Mutations in a minibinder against a Thalassospira nuclease

A methionine on one helix of the target, a nuclease from Thalassospira, lay among aromatic side chains of the 70-residue starting minibinder. All structures and binding outcomes described here came from computation, and none was measured.

Target sequence: MKIPVFLVAVIAAWTGWQGTAMAQKATTATPATPPDISNQTTFEADGHKVLAVDGDTILIDGHVFDIAGIDAPELGQQCLHDENLQDCGLSAGMQLQKYFIMSPFPAKCVLADDQRNDAGKNNGLDGKNWPRVECSIGDRDIGSAMIADGEALPIPGFSLDYDDQAKQAANAGIGLYGAKMVPPVDWRTGTRLEGESQRCLMVGDGKGHYISPLDPRFVKYAREDAPVTPCSDEEAREKGLEYLPRE

Starting binder and initial lead: MDELEEFLSGPDFEDFLKEVGEFPEKSTDPKDLYEAYAEVLFLIWRTDDEEKRAELIAALDRAFDAFKRA

This is the structural model for those sequences.
Amino acid sequence: MKIPVFLVAVIAAWTGWQGTAMAQKATTATPATPPDISNQTTFEADGHKVLAVDGDTILIDGHVFDIAGIDAPELGQQCLHDENLQDCGLSAGMQLQKYFIMSPFPAKCVLADDQRNDAGKNNGLDGKNWPRVECSIGDRDIGSAMIADGEALPIPGFSLDYDDQAKQAANAGIGLYGAKMVPPVDWRTGTRLEGESQRCLMVGDGKGHYISPLDPRFVKYAREDAPVTPCSDEEAREKGLEYLPRE
Amino acid sequence: MDELEEFLSGPDFEDFLKEVGEFPEKSTDPKDLYEAYAEVLFLIWRTDDEEKRAELIAALDRAFDAFKRA
Repeated sequence: MKIPVFLVAVIAAWTGWQGTAMAQKATTATPATPPDISNQTTFEADGHKVLAVDGDTILIDGHVFDIAGIDAPELGQQCLHDENLQDCGLSAGMQLQKYFIMSPFPAKCVLADDQRNDAGKNNGLDGKNWPRVECSIGDRDIGSAMIADGEALPIPGFSLDYDDQAKQAANAGIGLYGAKMVPPVDWRTGTRLEGESQRCLMVGDGKGHYISPLDPRFVKYAREDAPVTPCSDEEAREKGLEYLPRE
Repeated sequence: MDELEEFLSGPDFEDFLKEVGEFPEKSTDPKDLYEAYAEVLFLIWRTDDEEKRAELIAALDRAFDAFKRA
């Protein structure tokens, strides 16, 4: 592996900035309890302030939400396309992030209808016990865009509005629809394609938090001796970890 | 004072933007690609200058499209 010249210069400048110094100030502070959102159904932020944790999970306004109606490959997951393994989990996460940062409009996220009908309570309908949101940026629905671009699959029974987008992506063989993939639920329990990397890309900080490799702060935590390496956002939450606060 | 502001205003910034846009075509290791992506996203997060942020976003977009082709 050759390190590209600009990465060497950027790495040196980045470490010389102590770009992590401002993140260190945030991470050395006692993590604040996120605001109580039990009565809040709408969340808005400038798009560049929304972080994609993975292909179907975001951090917005200090809170972690799943994107309703879609199931993306896990971050470490690879998919087989024309005899080549591709990093489809990373692709999905990067594409989700791109929708938010590429738009001049704020992101607008609303709790999914079934969670609003429960008066803001998380009733565990998706089995994760986490709130789910439908997000738009401008007039573009993010869940629909992820499916149409072949970066996520619709969840049966909850995403009937996305069936046309899925059919169009499948007819064109776009992204996941032209690839072979272990279903994400089976991948989370250890099933892999032949030749697929045995990797889990998230890391714990040893202080009750986890962080995604798509988070700019990740390099501070990407150690060989990381105390926990969850394979998914779901695994991290089941272990009682909370996503690293943005502060 | 602020090293980030000095870099974004300095003579090396345009060279950096060009190299970011060309990086995915020069690397064969996907790990290097997503690490470069995260580094550029960090700069996008930290800049207060809307014009510089737009330039970083455009460079990231080119890098991401090249990653998808690799």

Mutated positions always belong to the binder, and the residues they contact belong to the target.

(1) The first mutant combined F16S, P30T and F67D. Binder Phe16 had rested on target Val10 and Phe67 on Ser91 and Met94, while Pro30 grazed Asp87. Predicted affinity was greatly reduced. No reliable pose emerged, possibly because small polar side chains could not replace the aromatic packing.

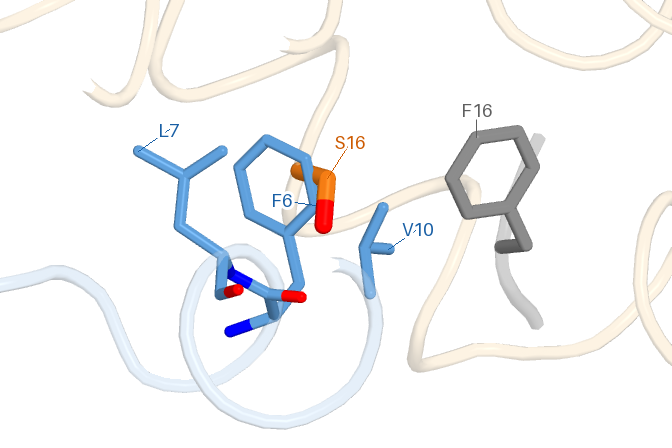
F16S laid onto the earlier pose near target Phe6, Leu7 and Val10, with the old side chain gray, the new one orange and target residues blue. Each close-up shows one of several predicted models, with close polar atoms joined by dashes; the text counts only contacts that most of the models share.

(2) D32T, A36L and L43V altered peripheral positions: Asp32 had brushed target Met1 and Lys2, Ala36 had brushed Leu7, and Leu43 lacked a steady partner. With these mutations, the binder was expected to bind about as tightly, and the lead was kept. In a shifted pose, Leu36 grazed Ile3 and Val43 grazed Leu7. Packing gained and lost elsewhere may have balanced.

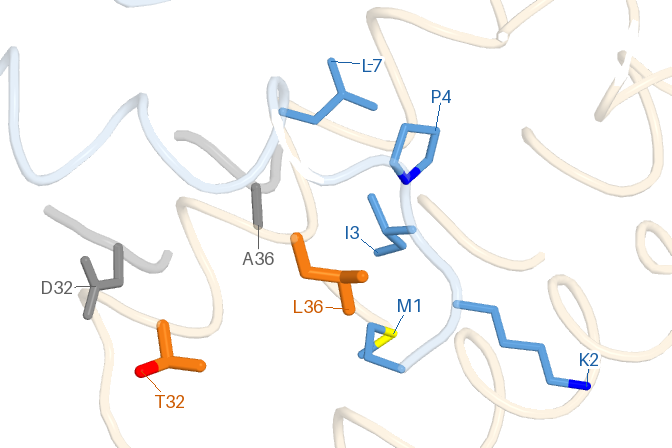
A36L and D32T with target Met1, Lys2, Ile3 and Leu7.

(3) Y37R and E39D replaced Tyr37, which lay against target Met94, Gln97 and Leu214, and Glu39, which skimmed Leu7, Val10 and Ile11. The pair made predicted binding weaker. The binder could not be placed confidently, but charged arginine plausibly suited the largely nonpolar patch less than a ring did.

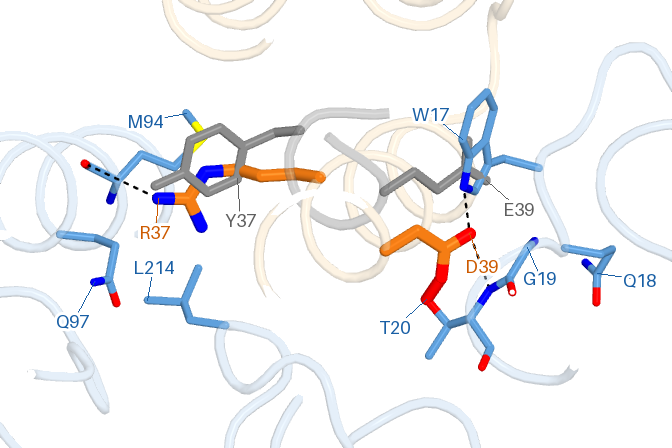
Y37R and E39D with target Trp17, Met94, Gln97 and Leu214.

(4) F42L and D61A changed Phe42, which met target Trp14, Trp17 and Pro216, and Asp61, which formed a salt bridge with Lys98 and touched Met102. This mutant showed much poorer computed binding and no dependable pose. Loss of the ring, the charge pair or both could have been responsible.

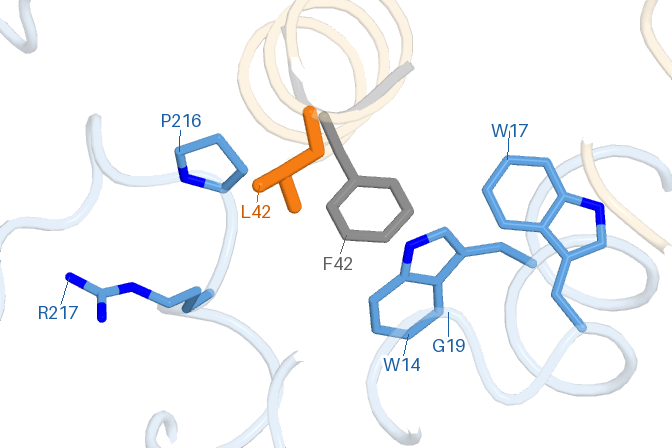
F42L laid onto the earlier pose near target Trp14, Trp17 and Pro216.

(5) Next came F23I and W45Q. Phe23 had contacted target Pro4 and Leu7, and Trp45 had lain against Pro216, Arg217 and Arg246. The pair greatly helped predicted binding, and this mutant became the current lead. Ile23 had no steady partner, whereas Gln45 hydrogen-bonded to the Val50 backbone. The binder shifted, bringing its first helix onto target Pro4 and Phe6. Shedding bulk may have allowed a better fit, although neither mutation was tested alone.

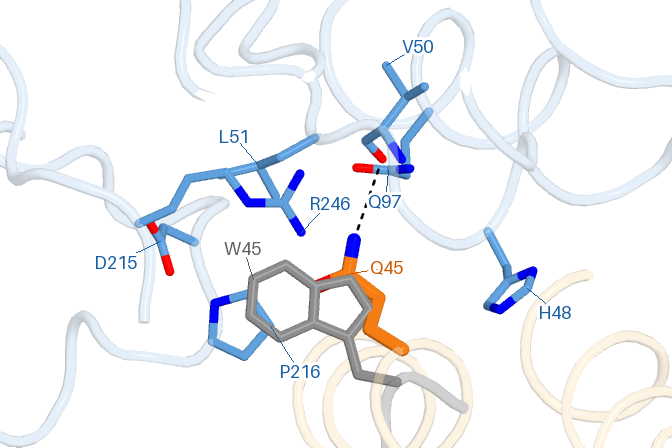
W45Q with target His48, Val50, Pro216 and Arg246.

(6) F42Y and Q45S modified Phe42, now against target Phe6, Leu7 and Pro216, and the glutamine bonded to Val50. Predicted affinity fell sharply relative to the current lead. Serine may have been too short to reach the target backbone, but without a trustworthy pose the cause stayed uncertain.

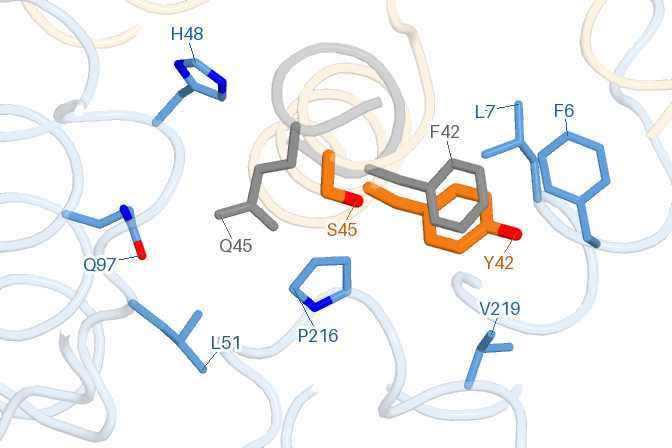
F42Y and Q45S with target Phe6, Leu7, His48 and Pro216.

(7) D15E and R46W replaced Asp15, which had no lasting contact, and Arg46, which formed a salt bridge with target Glu247. With both, the binder was expected to bind less tightly. Glu15 remained free and Trp46 settled on Trp14, while binder Tyr34 left that residue and Leu4 left Phe6. The rearrangement perhaps cost more than the new packing supplied.

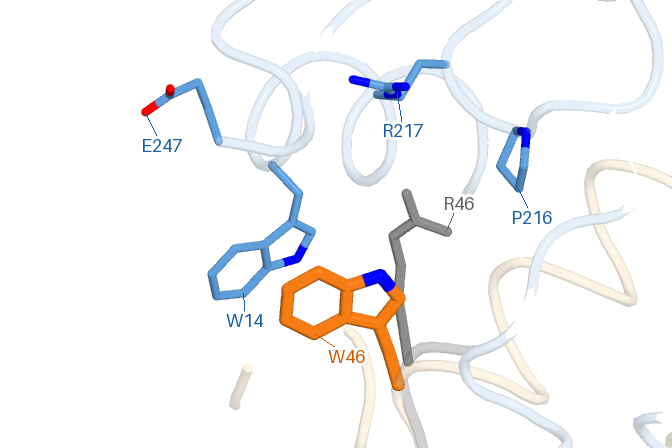
R46W with target Trp14, Pro216, Arg217 and Glu247.

(8) E19F, Y37F and F67V were combined. Glu19 had touched target Met1, Tyr37 had met Met94 and Gln97, and Phe67 had covered Asp87, Leu90, Ser91 and Met94. The mutations made modelled binding far weaker. In a shifted pose, Phe19 reached Trp14 and Phe37 kept the tyrosine's partners, but Val67 lost steady contact. As in mutant 1, this suggested that position 67 needed a large side chain to reach the target helix.

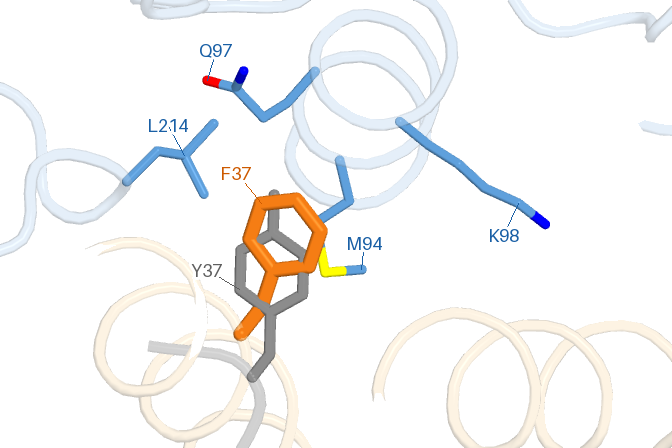
Y37F with target Met94, Gln97, Lys98 and Leu214.

(9) K31I, F42W and K68F replaced Lys31, on target Trp14; Phe42, on Phe6, Leu7 and Pro216; and Lys68, loosely beside Gln86, Ser91, Gln95 and Glu151. The mutant showed much poorer predicted binding. Ile31 disengaged, Trp42 met Trp14 and Pro216, and Phe68 met Met94. The added bulk may have driven the shift that broke first-helix packing with target Pro4 and Phe6.

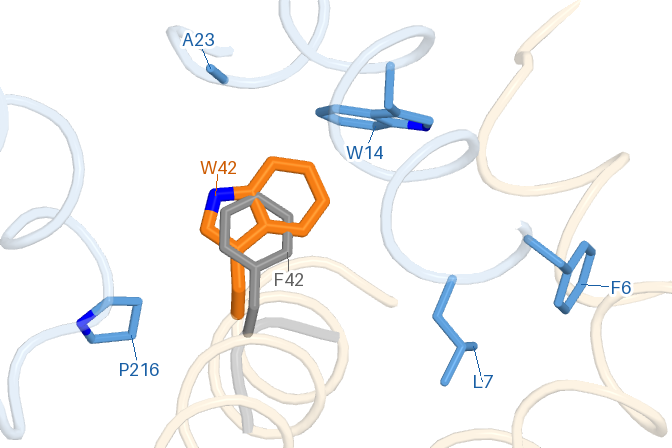
F42W with target Phe6, Leu7, Trp14 and Pro216.

(10) P30H, E39I and Q45I were considered together. Pro30 had grazed target Asp87, Glu39 had rested on Ile11, and Gln45 had bonded to Val50. The set badly hurt predicted binding. The pose moved, with His30 brushing Asp87 and Leu90, Ile39 against Ile3 and Ile11, and Ile45 only skimming His48 and Pro216. Isoleucine's side chain cannot hydrogen-bond, which probably contributed.

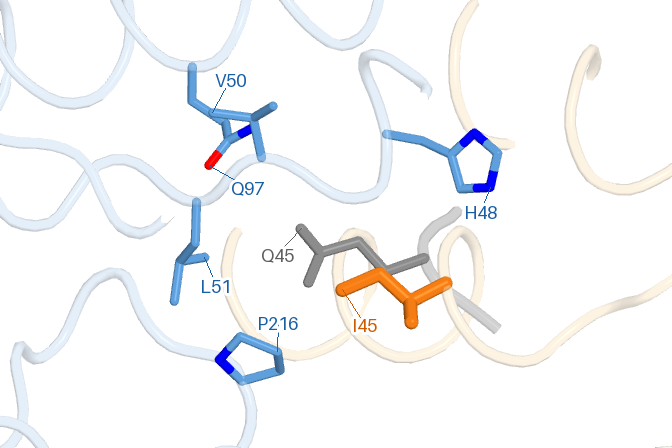
Q45I with target His48, Val50 and Pro216.

(11) E35F, Y37F and F42Y changed Glu35, on target Ile11; Tyr37, on Met94 and Gln97; and Phe42, on Phe6, Leu7 and Pro216. Computed affinity was reduced. Phe35 met Phe218, Phe37 retained its partners, and Tyr42 held Phe6 and Pro216. Binder Tyr34 gained Leu90 but lost Trp14 and Met94. These contacts did not clearly explain the decline.

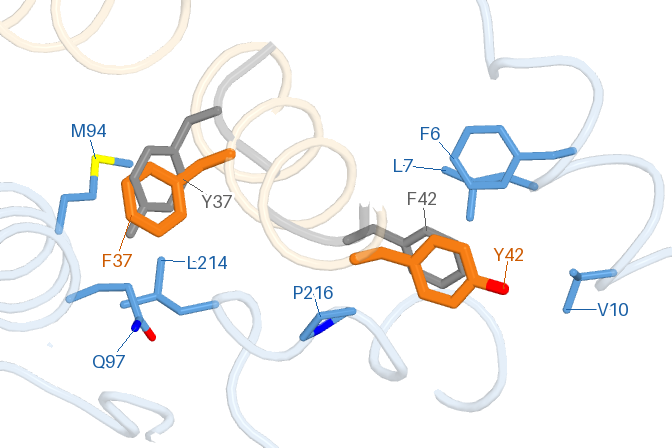
F42Y and Y37F with target Phe6, Met94, Gln97 and Pro216.

(12) Y37F and F42Y, at those same aromatic positions, were then joined by R46E, which reversed the charge paired with target Glu247. The binder was expected to bind more tightly and became the current lead. Phe37 kept Met94 and Gln97, Tyr42 lay on Trp14 and Pro216, and Glu46 had no steady partner. A shift seated binder Pro30, Leu33 and Tyr34 on target Asp87, Met94 and Leu90, respectively. Broader packing along that helix may have helped. Comparison with mutant 11 pointed to R46E, retention of Glu35, or both.

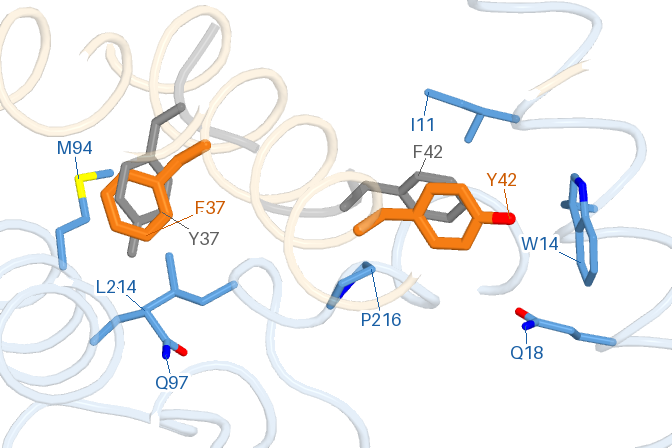
F42Y and Y37F with target Trp14, Met94, Gln97 and Pro216.

(13) E3I and L4F altered first-helix residues that had no persistent contacts in the current lead. They made predicted binding weaker. Ile3 rested on target Trp14 and Phe4 brushed it, while binder Lys68 lost its hydrogen bond to Gln95. That loss may have outweighed the added nonpolar contact.

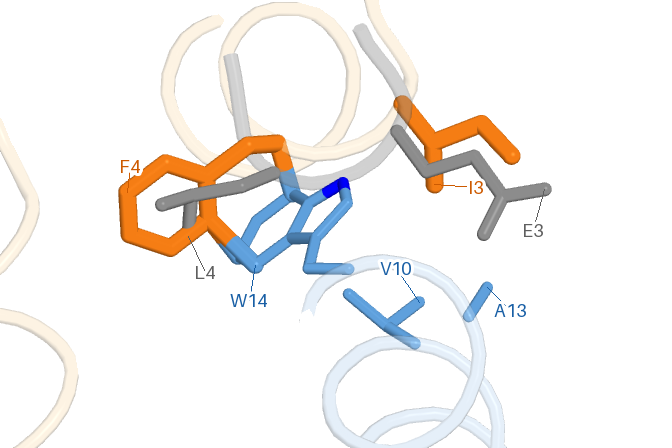
E3I and L4F with target Val10, Ala13 and Trp14.

(14) L41V and Q45S shortened Leu41, on target Gln97 and Pro216, and Gln45, which hydrogen-bonded to the His48 backbone and, through its own backbone, to Lys49. The mutant showed essentially unchanged predicted binding and was not adopted. Ser45 kept the Lys49 bond, Val41 met Gln97 and Ile101, and a shift brought binder Ile44 onto Ile101. This packing perhaps offset losing the His48 bond and binder Asp65's salt bridge to Lys98.

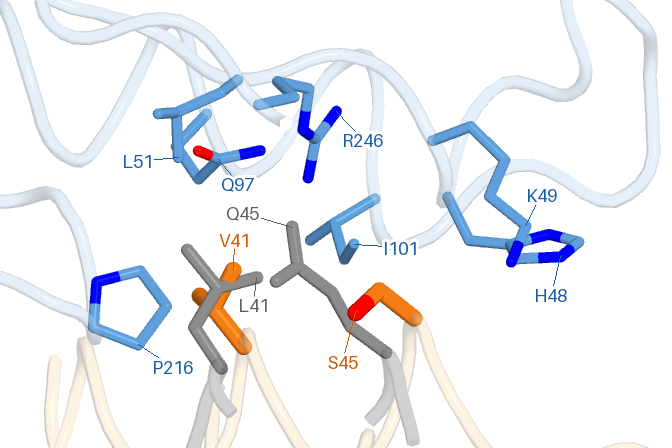
L41V and Q45S with target His48, Lys49, Gln97 and Ile101.

(15) Another mutant carried D2S, F16Y and Q45S. Asp2 had been free, Phe16 had lain on target Pro4 and Leu7, and Gln45 had bonded to His48 and Lys49. The combination severely hurt predicted binding. Tyr16 kept only Pro4, and neither serine made steady contact. Unlike in mutant 14, even the Lys49 bond disappeared, which may have compounded the lost Leu7 packing.

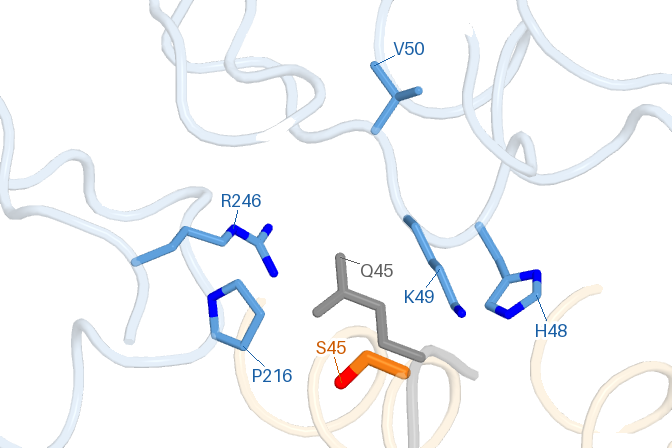
Q45S with target His48, Lys49 and Val50.

(16) I23L, D32E and L41V changed the unengaged Ile23; Asp32, which grazed target Met1; and Leu41, on Gln97 and Pro216. Predicted affinity was about the same, and the lead was retained. Leu23 brushed Met1, Glu32 contacted Met1 and hydrogen-bonded to the Lys2 backbone, and Val41 added Ile101. These gains were apparently cancelled as the pose shifted and binder Pro30, Leu33 and Asp65 lost contacts.

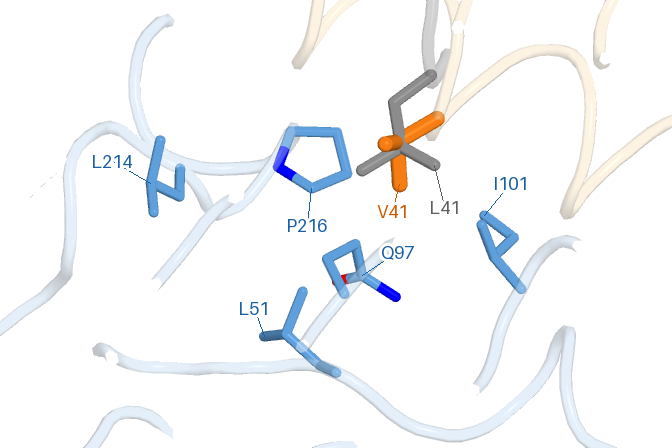
L41V with target Gln97, Ile101 and Pro216.

The best design overall was mutant 12, which carried F23I, W45Q, Y37F, F42Y and R46E. It had a confidently modelled interface and far stronger predicted binding than the starting design.

Final sequence: MDELEEFLSGPDFEDFLKEVGEIPEKSTDPKDLYEAFAEVLYLIQETDDEEKRAELIAALDRAFDAFKRA

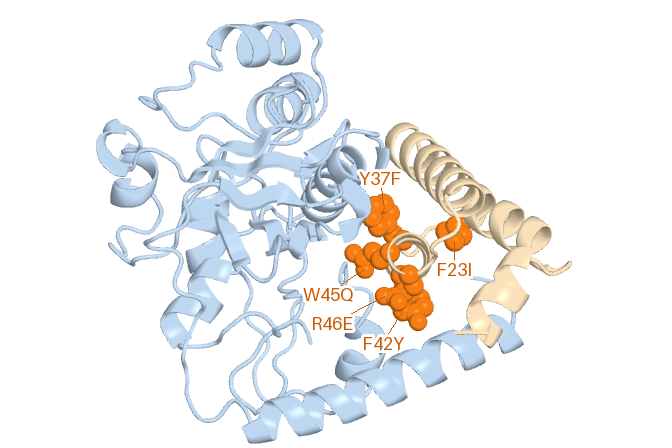
The final complex, with the target pale blue, the binder pale orange and side chains that differ from the start as orange spheres.

The predictions favored a largely aromatic face, formed by binder Leu33, Tyr34, Phe37, Phe64 and Phe67, against the target helix around Met94. Binder Phe7 and Phe16 covered the patch at target Pro4, Phe6 and Leu7. Beside target Pro216, position 42 suited phenylalanine or, depending on accompanying mutations, tyrosine, while position 41 tolerated leucine or valine. Glutamine was preferred at 45, bonding to the target backbone near His48. The best design also kept acidic Asp61 and Asp65 facing target Lys98, and Lys68 facing Gln95 and Glu151.

Although mutations were only tested in combination, the predictions argued against small side chains at binder positions 16 and 67, arginine at 37, leucine or tryptophan at 42, nonpolar residues at 45, and added hydrophobic bulk at peripheral positions such as 3, 4, 35 and 46.